User: The target is a KTSC domain-containing protein from Winslowiella.

Target sequence: MKRRSVNSSKIHTVAYDMENKLLEIEFQQRDIYRYQQVPLTVFHLLMAAESKGQFFAENIRHHYPANRIG

Starting nanobody, numbered sequentially: QVQLQESGGGTVQPGGSLKLSCSAAPERTLRLVLMGWFRQAPGQEREFVAGINWRGGSTYYADSVKGRFTISRDNAMNAVYLQMNSVKAEDTAVYYCAADFYAGGRSRGPIAEYWGQGTQVTVSS

Every structure and binding effect here is a model's prediction, with nothing measured in an assay.

What do the nanobody replacements p.Leu34Phe in CDR1 and p.Tyr60Glu in CDR2 do?

Model: The variant ranks worse than the starting design, which remains the reference. Tyr60 lies against target Leu45, Ala48, Ala49 and Phe55, whereas Glu60 reaches only Ala48; a carboxylate probably suits this nonpolar patch poorly. Phe34 keeps target Thr41 and adds Leu45, but the pose shifts and binder Asn53 loses its hydrogen bond to target Asn59.

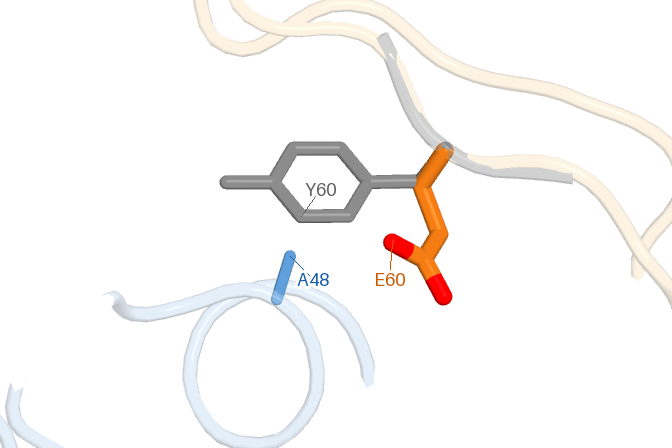
p.Tyr60Glu near target Ala48, with the old binder overlaid on the new pose: old side chain gray, new orange, target residues blue. Throughout, dashed lines are the polar contacts of just the one model drawn; some don't hold up in repeat predictions, and the text doesn't count them.

User: What about p.Leu34His and p.Tyr60Met, with p.Asp100Ile in CDR3?

Model: The predicted effect is strongly negative. No reliable pose emerges, so the new contacts are unknown. The variant gives up the Tyr60 ring and changes both Leu34 and Asp100 beside target Thr41, removing the aspartate's hydrogen bond.

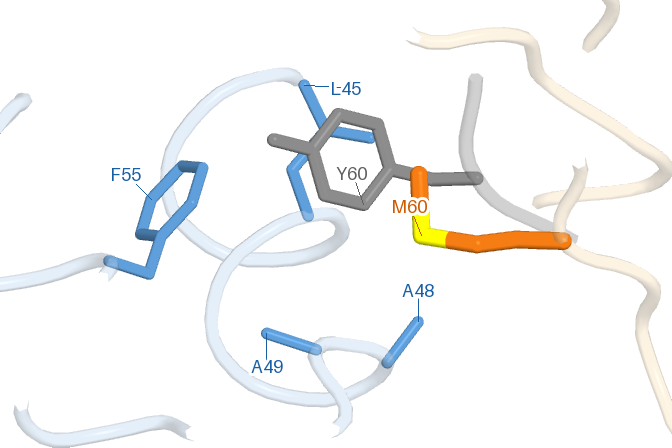
p.Tyr60Met with target Leu45, Ala48, Ala49 and Phe55.

User: And p.Leu34Arg with p.Asp100Asn?

Model: Predicted affinity decreases sharply, again without a dependable pose. Both original residues touch target Thr41, and a long, charged arginine may be hard to accommodate there, though the asparagine could also contribute.

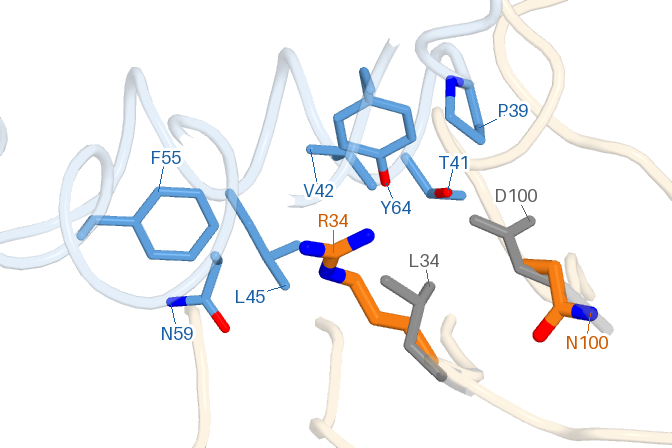
p.Leu34Arg and p.Asp100Asn overlaid on the earlier pose, near target Pro39, Thr41, Val42 and Leu45.

User: How do p.Gly56Ser and p.Ser58Arg in CDR2 fare with p.Ile111Pro in CDR3?

Model: They rank better and become the reference. Position 56 stays free of steady contact, and Arg58 only grazes target Gln54. Pro111 keeps the isoleucine's contact with target Tyr64 but leaves Pro39, while binder Pro110 now meets target Gln37 and Tyr64. Consecutive prolines may stiffen the loop usefully, although no single replacement can be credited.

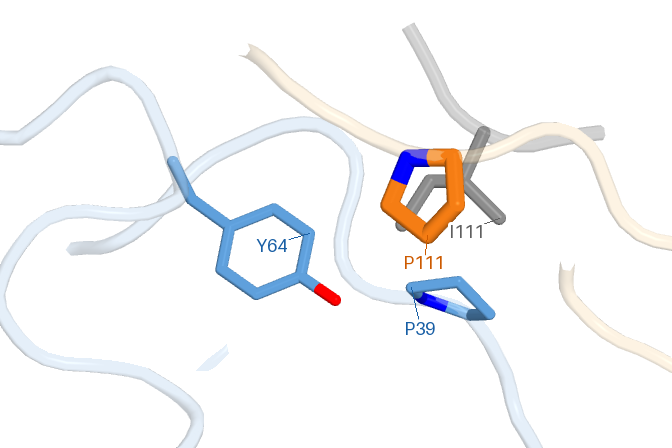
p.Ile111Pro with target Pro39 and Tyr64.

User: What happens with p.Leu34Ala, p.Tyr60His and, in CDR3, p.Glu113Pro?

Model: This is computed to be highly unfavorable, and the pose is uncertain. In the reference, Leu34 rests on target Val42 and Leu45, and Glu113 hydrogen-bonds to target Thr41, including its backbone. Proline cannot reproduce those bonds, while alanine and histidine offer less nonpolar surface than the residues they replace.

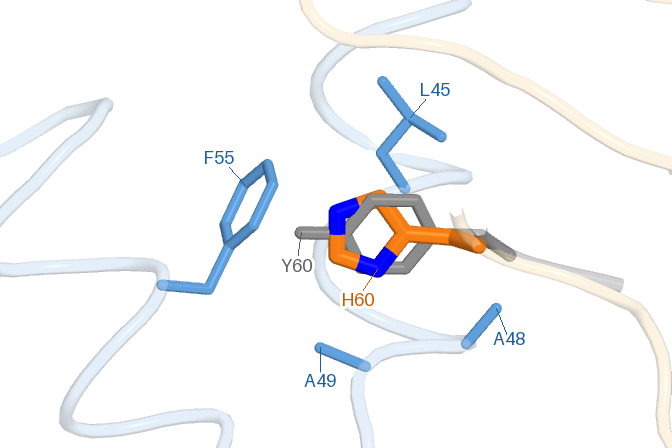
p.Tyr60His with target Leu45, Ala48, Ala49 and Phe55.

User: And p.Leu34Met, with p.Gly51Asn in CDR2 and p.Tyr102Gln in CDR3?

Model: The combination is predicted to diminish binding greatly, with no trustworthy pose. Gly51 brushes target Leu45, so a side chain there might crowd the neighboring Leu34 contact. Tyr102 has no steady target contact to lose.

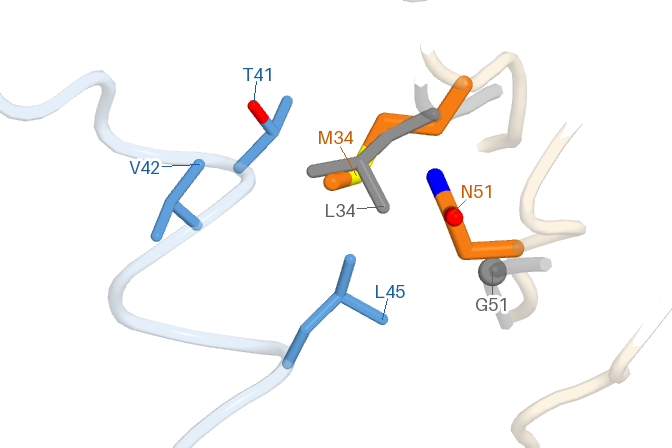
p.Leu34Met and p.Gly51Asn with target Thr41, Val42 and Leu45.

User: What do p.Tyr102Asn and p.Gly109Asp do in CDR3?

Model: The variant ranks worse. Gly109 only skims target His63, and neither new residue makes a steady contact. The contacts explain little here; losing glycine's flexibility might alter the loop.

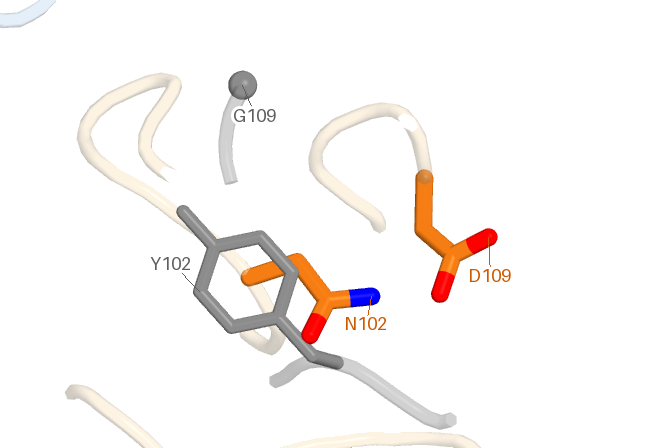
p.Gly109Asp and p.Tyr102Asn, with the old binder overlaid on the new pose and no target residue close enough to draw.

User: What about p.Ser56Gly with p.Pro111Val?

Model: Predicted affinity is essentially unchanged, so the reference stays. Val111 touches target Pro39 instead of Tyr64, and binder Arg55 gains a hydrogen bond to the backbone of target Glu58. Position 56 remains out of contact. Apparently neither Ser56 nor Pro111 is indispensable.

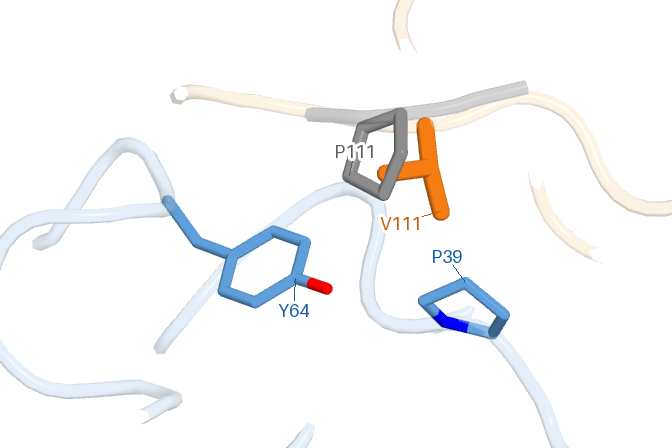
p.Pro111Val with target Pro39 and Tyr64.

User: And p.Tyr60Lys with p.Pro111Gly?

Model: The predicted effect is markedly negative, and no pose is reliable. Lysine brings charge to the nonpolar patch that Tyr60 covers, while glycine removes the ring against target Tyr64 and probably loosens CDR3. Either could matter.

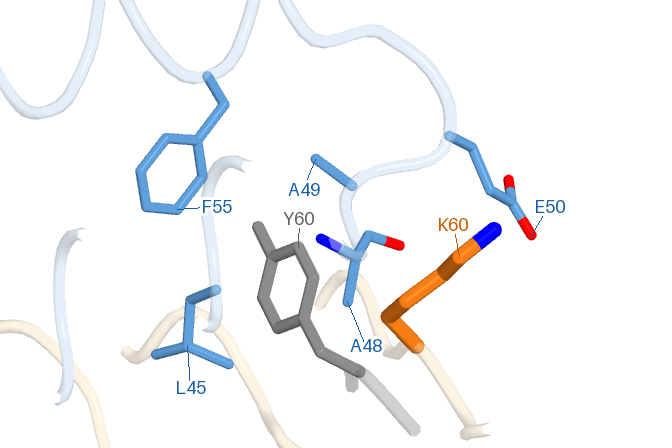
p.Tyr60Lys with target Leu45, Ala48, Ala49, Glu50 and Phe55.

User: How does p.Val33Leu in CDR1 do with p.Asp100Val?

Model: The pair is predicted to boost binding greatly and becomes the reference. Val100 gives up the aspartate's hydrogen bond to target Thr41 and nestles against both Pro39 and Thr41, plausibly sparing the cost of burying a charge. Binder Pro111 also gains target His63, and Glu113 bonds to the backbone of target Leu40. Position 33 has no steady contact before or after, but an indirect contribution remains possible.

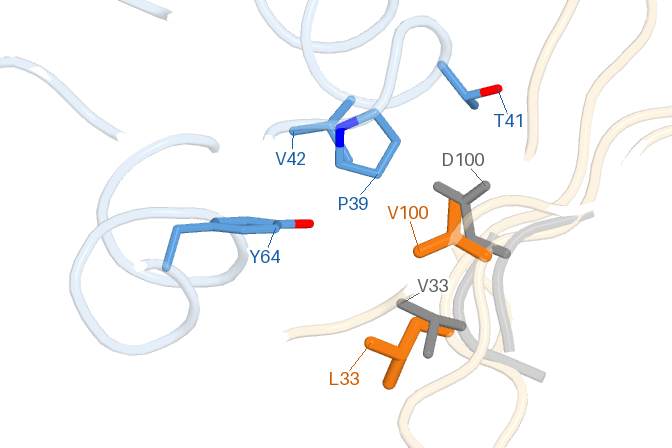
p.Asp100Val and p.Val33Leu with target Pro39, Thr41, Val42 and Tyr64.

User: What comes of p.Leu34Gln, p.Tyr60Ala and p.Pro111Asp?

Model: The variant ranks about the same and is not carried forward. Gln34 retains target Leu45 but loses Val42, and Ala60 touches only Ala48. Asp111, however, hydrogen-bonds to target His63 and Tyr64, which proline merely rests against. Those bonds may offset the lost packing, so Tyr60 is replaceable in at least this combination.

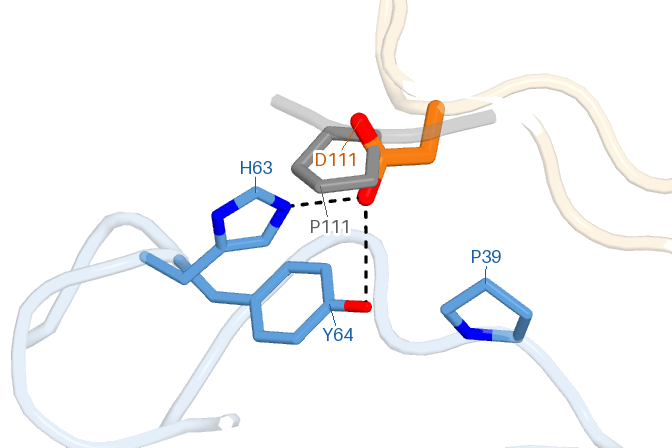
p.Pro111Asp with target Pro39, His63 and Tyr64.

User: And p.Val100Tyr with p.Pro111Ile?

Model: Predicted affinity decreases steeply. Tyr100 keeps target Pro39, reaches Val42 and hydrogen-bonds to Thr41, while Ile111 holds Tyr64 but loses His63. Three binder contacts disappear elsewhere: Leu34 with target Val42, and framework Phe38 and Phe48 with target Leu40 and His44, respectively. The bulky ring may be displacing its neighbors.

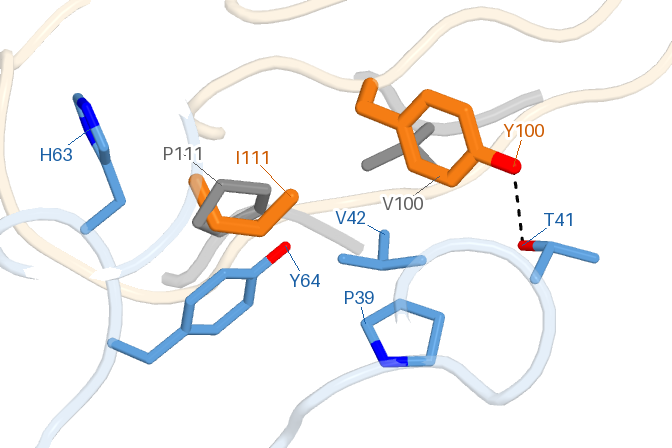
p.Val100Tyr and p.Pro111Ile with target Pro39, Thr41, Val42, His63 and Tyr64.

User: What about p.Ile52Tyr and p.Asn53Lys in CDR2, plus p.Pro111Leu?

Model: They are computed to be unfavorable. Lys53 preserves the hydrogen bond to target Asn59, but Tyr52 loses a glancing contact with Leu45, and Leu111 leaves both His63 and Tyr64. Binder Leu34 also moves from target Val42 and Leu45 to Thr41, suggesting a less snug fit.

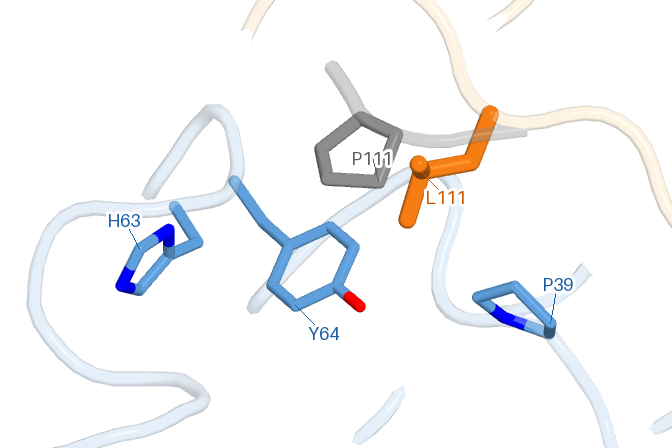
p.Pro111Leu with target Pro39, His63 and Tyr64.

User: How do p.Asn53Asp, p.Val100Ile and p.Glu113Arg fare?

Model: They rank far worse, without a credible pose. Glu113 hydrogen-bonds to the backbone of target Leu40 and Thr41 at the start of a helix, where exposed amide groups favor a carboxylate. Arginine reverses that charge. The other replacements could also disturb the contacts with target Asn59 and Pro39.

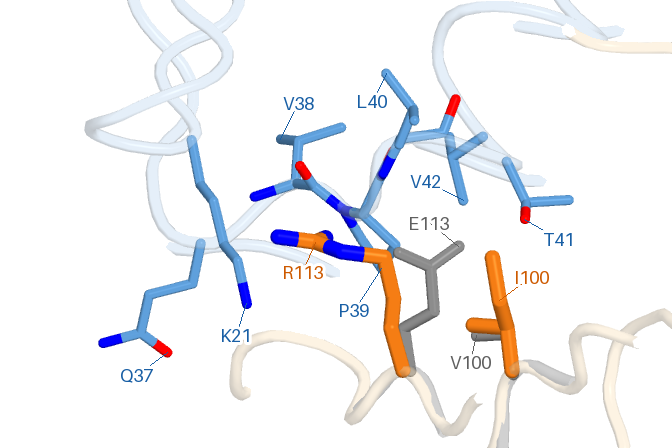
p.Glu113Arg and p.Val100Ile overlaid on the earlier pose, near target Pro39, Leu40, Thr41 and Val42.

User: And p.Leu34Thr with p.Pro110Thr in CDR3?

Model: The predicted effect is negative. Thr34 touches target Thr41 in place of Val42 and Leu45. Thr110 keeps target Gln37 and Tyr64, even adding a hydrogen bond to Gln37, but loses Pro65. The added polar interaction seems not to repay the lost nonpolar contact.

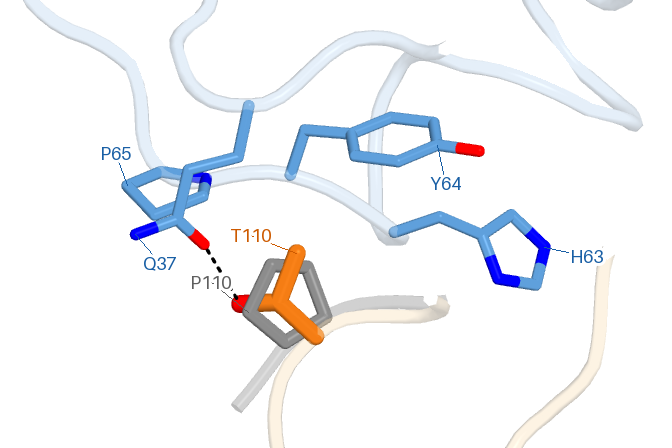
p.Pro110Thr with target Gln37, His63, Tyr64 and Pro65.

User: What do p.Pro110Tyr and p.Glu113Leu do?

Model: They are predicted to diminish binding severely. Tyr110 retains the proline's partners, target Gln37, Tyr64 and Pro65. Leu113 touches target Pro39 and Thr41 but cannot make the glutamate's hydrogen bonds, and framework Trp115 loses target Leu40. This points toward position 113, without isolating it.

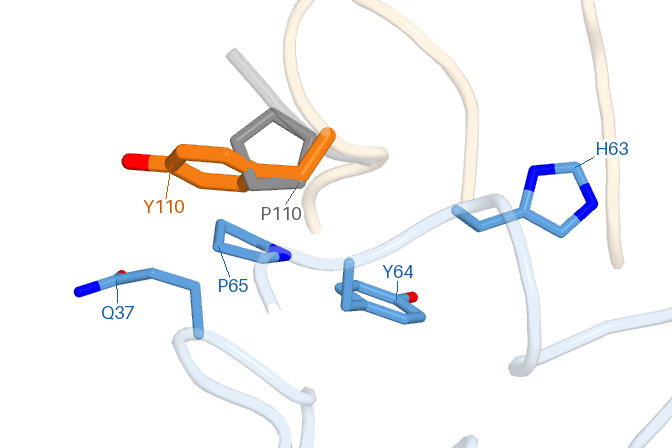
p.Pro110Tyr with target Gln37, His63, Tyr64 and Pro65.

User: What about p.Val100Leu with p.Glu113Tyr?

Model: The pair is computed to be very unfavorable, and the pose is unresolved. Both replacements enlarge side chains beside target Pro39 and Thr41, and tyrosine removes the carboxylate at the helix start. Crowding and lost hydrogen bonds are both plausible causes.

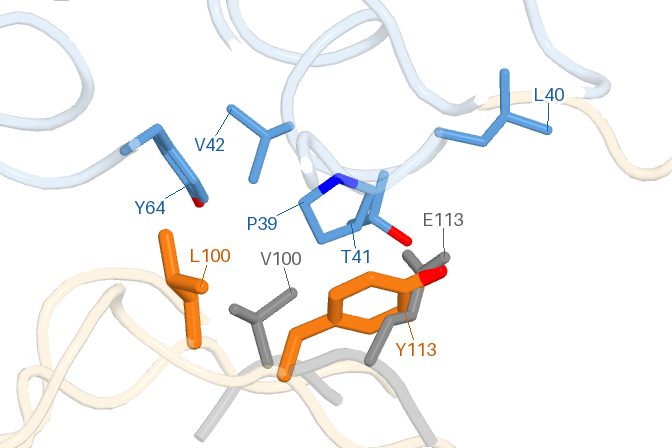
p.Glu113Tyr and p.Val100Leu with target Pro39, Leu40, Thr41, Val42 and Tyr64.

User: Which design is best overall, and what does this target want?

Model: The best carries p.Val33Leu, p.Gly56Ser, p.Ser58Arg, p.Asp100Val and p.Ile111Pro. It ranks far better than the start, with a confidently predicted interface.

Final sequence: QVQLQESGGGTVQPGGSLKLSCSAAPERTLRLLLMGWFRQAPGQEREFVAGINWRSGRTYYADSVKGRFTISRDNAMNAVYLQMNSVKAEDTAVYYCAAVFYAGGRSRGPPAEYWGQGTQVTVSS

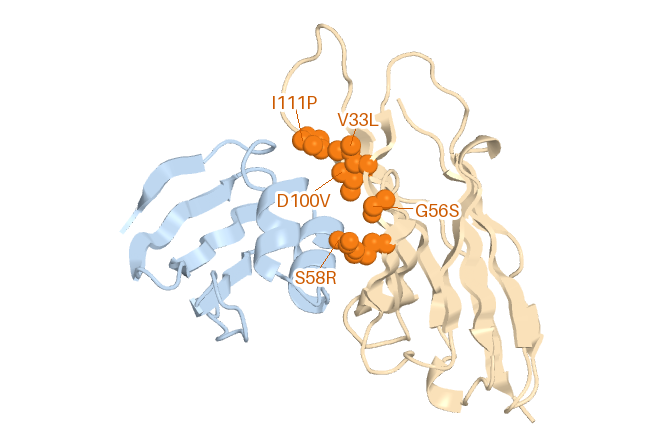
The final complex, target pale blue and binder pale orange, with side chains that differ from the start as orange spheres.

The predictions favor nonpolar coverage of the target helix running from Leu40 to Ala48. Binder Leu34 and framework Phe38, Phe48 and Trp115 supply it, with Tyr60 extending to target Phe55 and Asn53 hydrogen-bonding to target Asn59 nearby.

In CDR3, they favor a compact Val100 against target Pro39 and Thr41, and Glu113 bonding to the start of the helix. Pro110 and Pro111 cover the target loop around Tyr64, though position 111 also accepts valine or hydrogen-bonding aspartate in some combinations.

Avoid removing the carboxylate at binder position 113, enlarging Val100 or placing charge at position 60. Every variant doing so ranks worse, although each also carries other replacements, so these preferences remain inferences.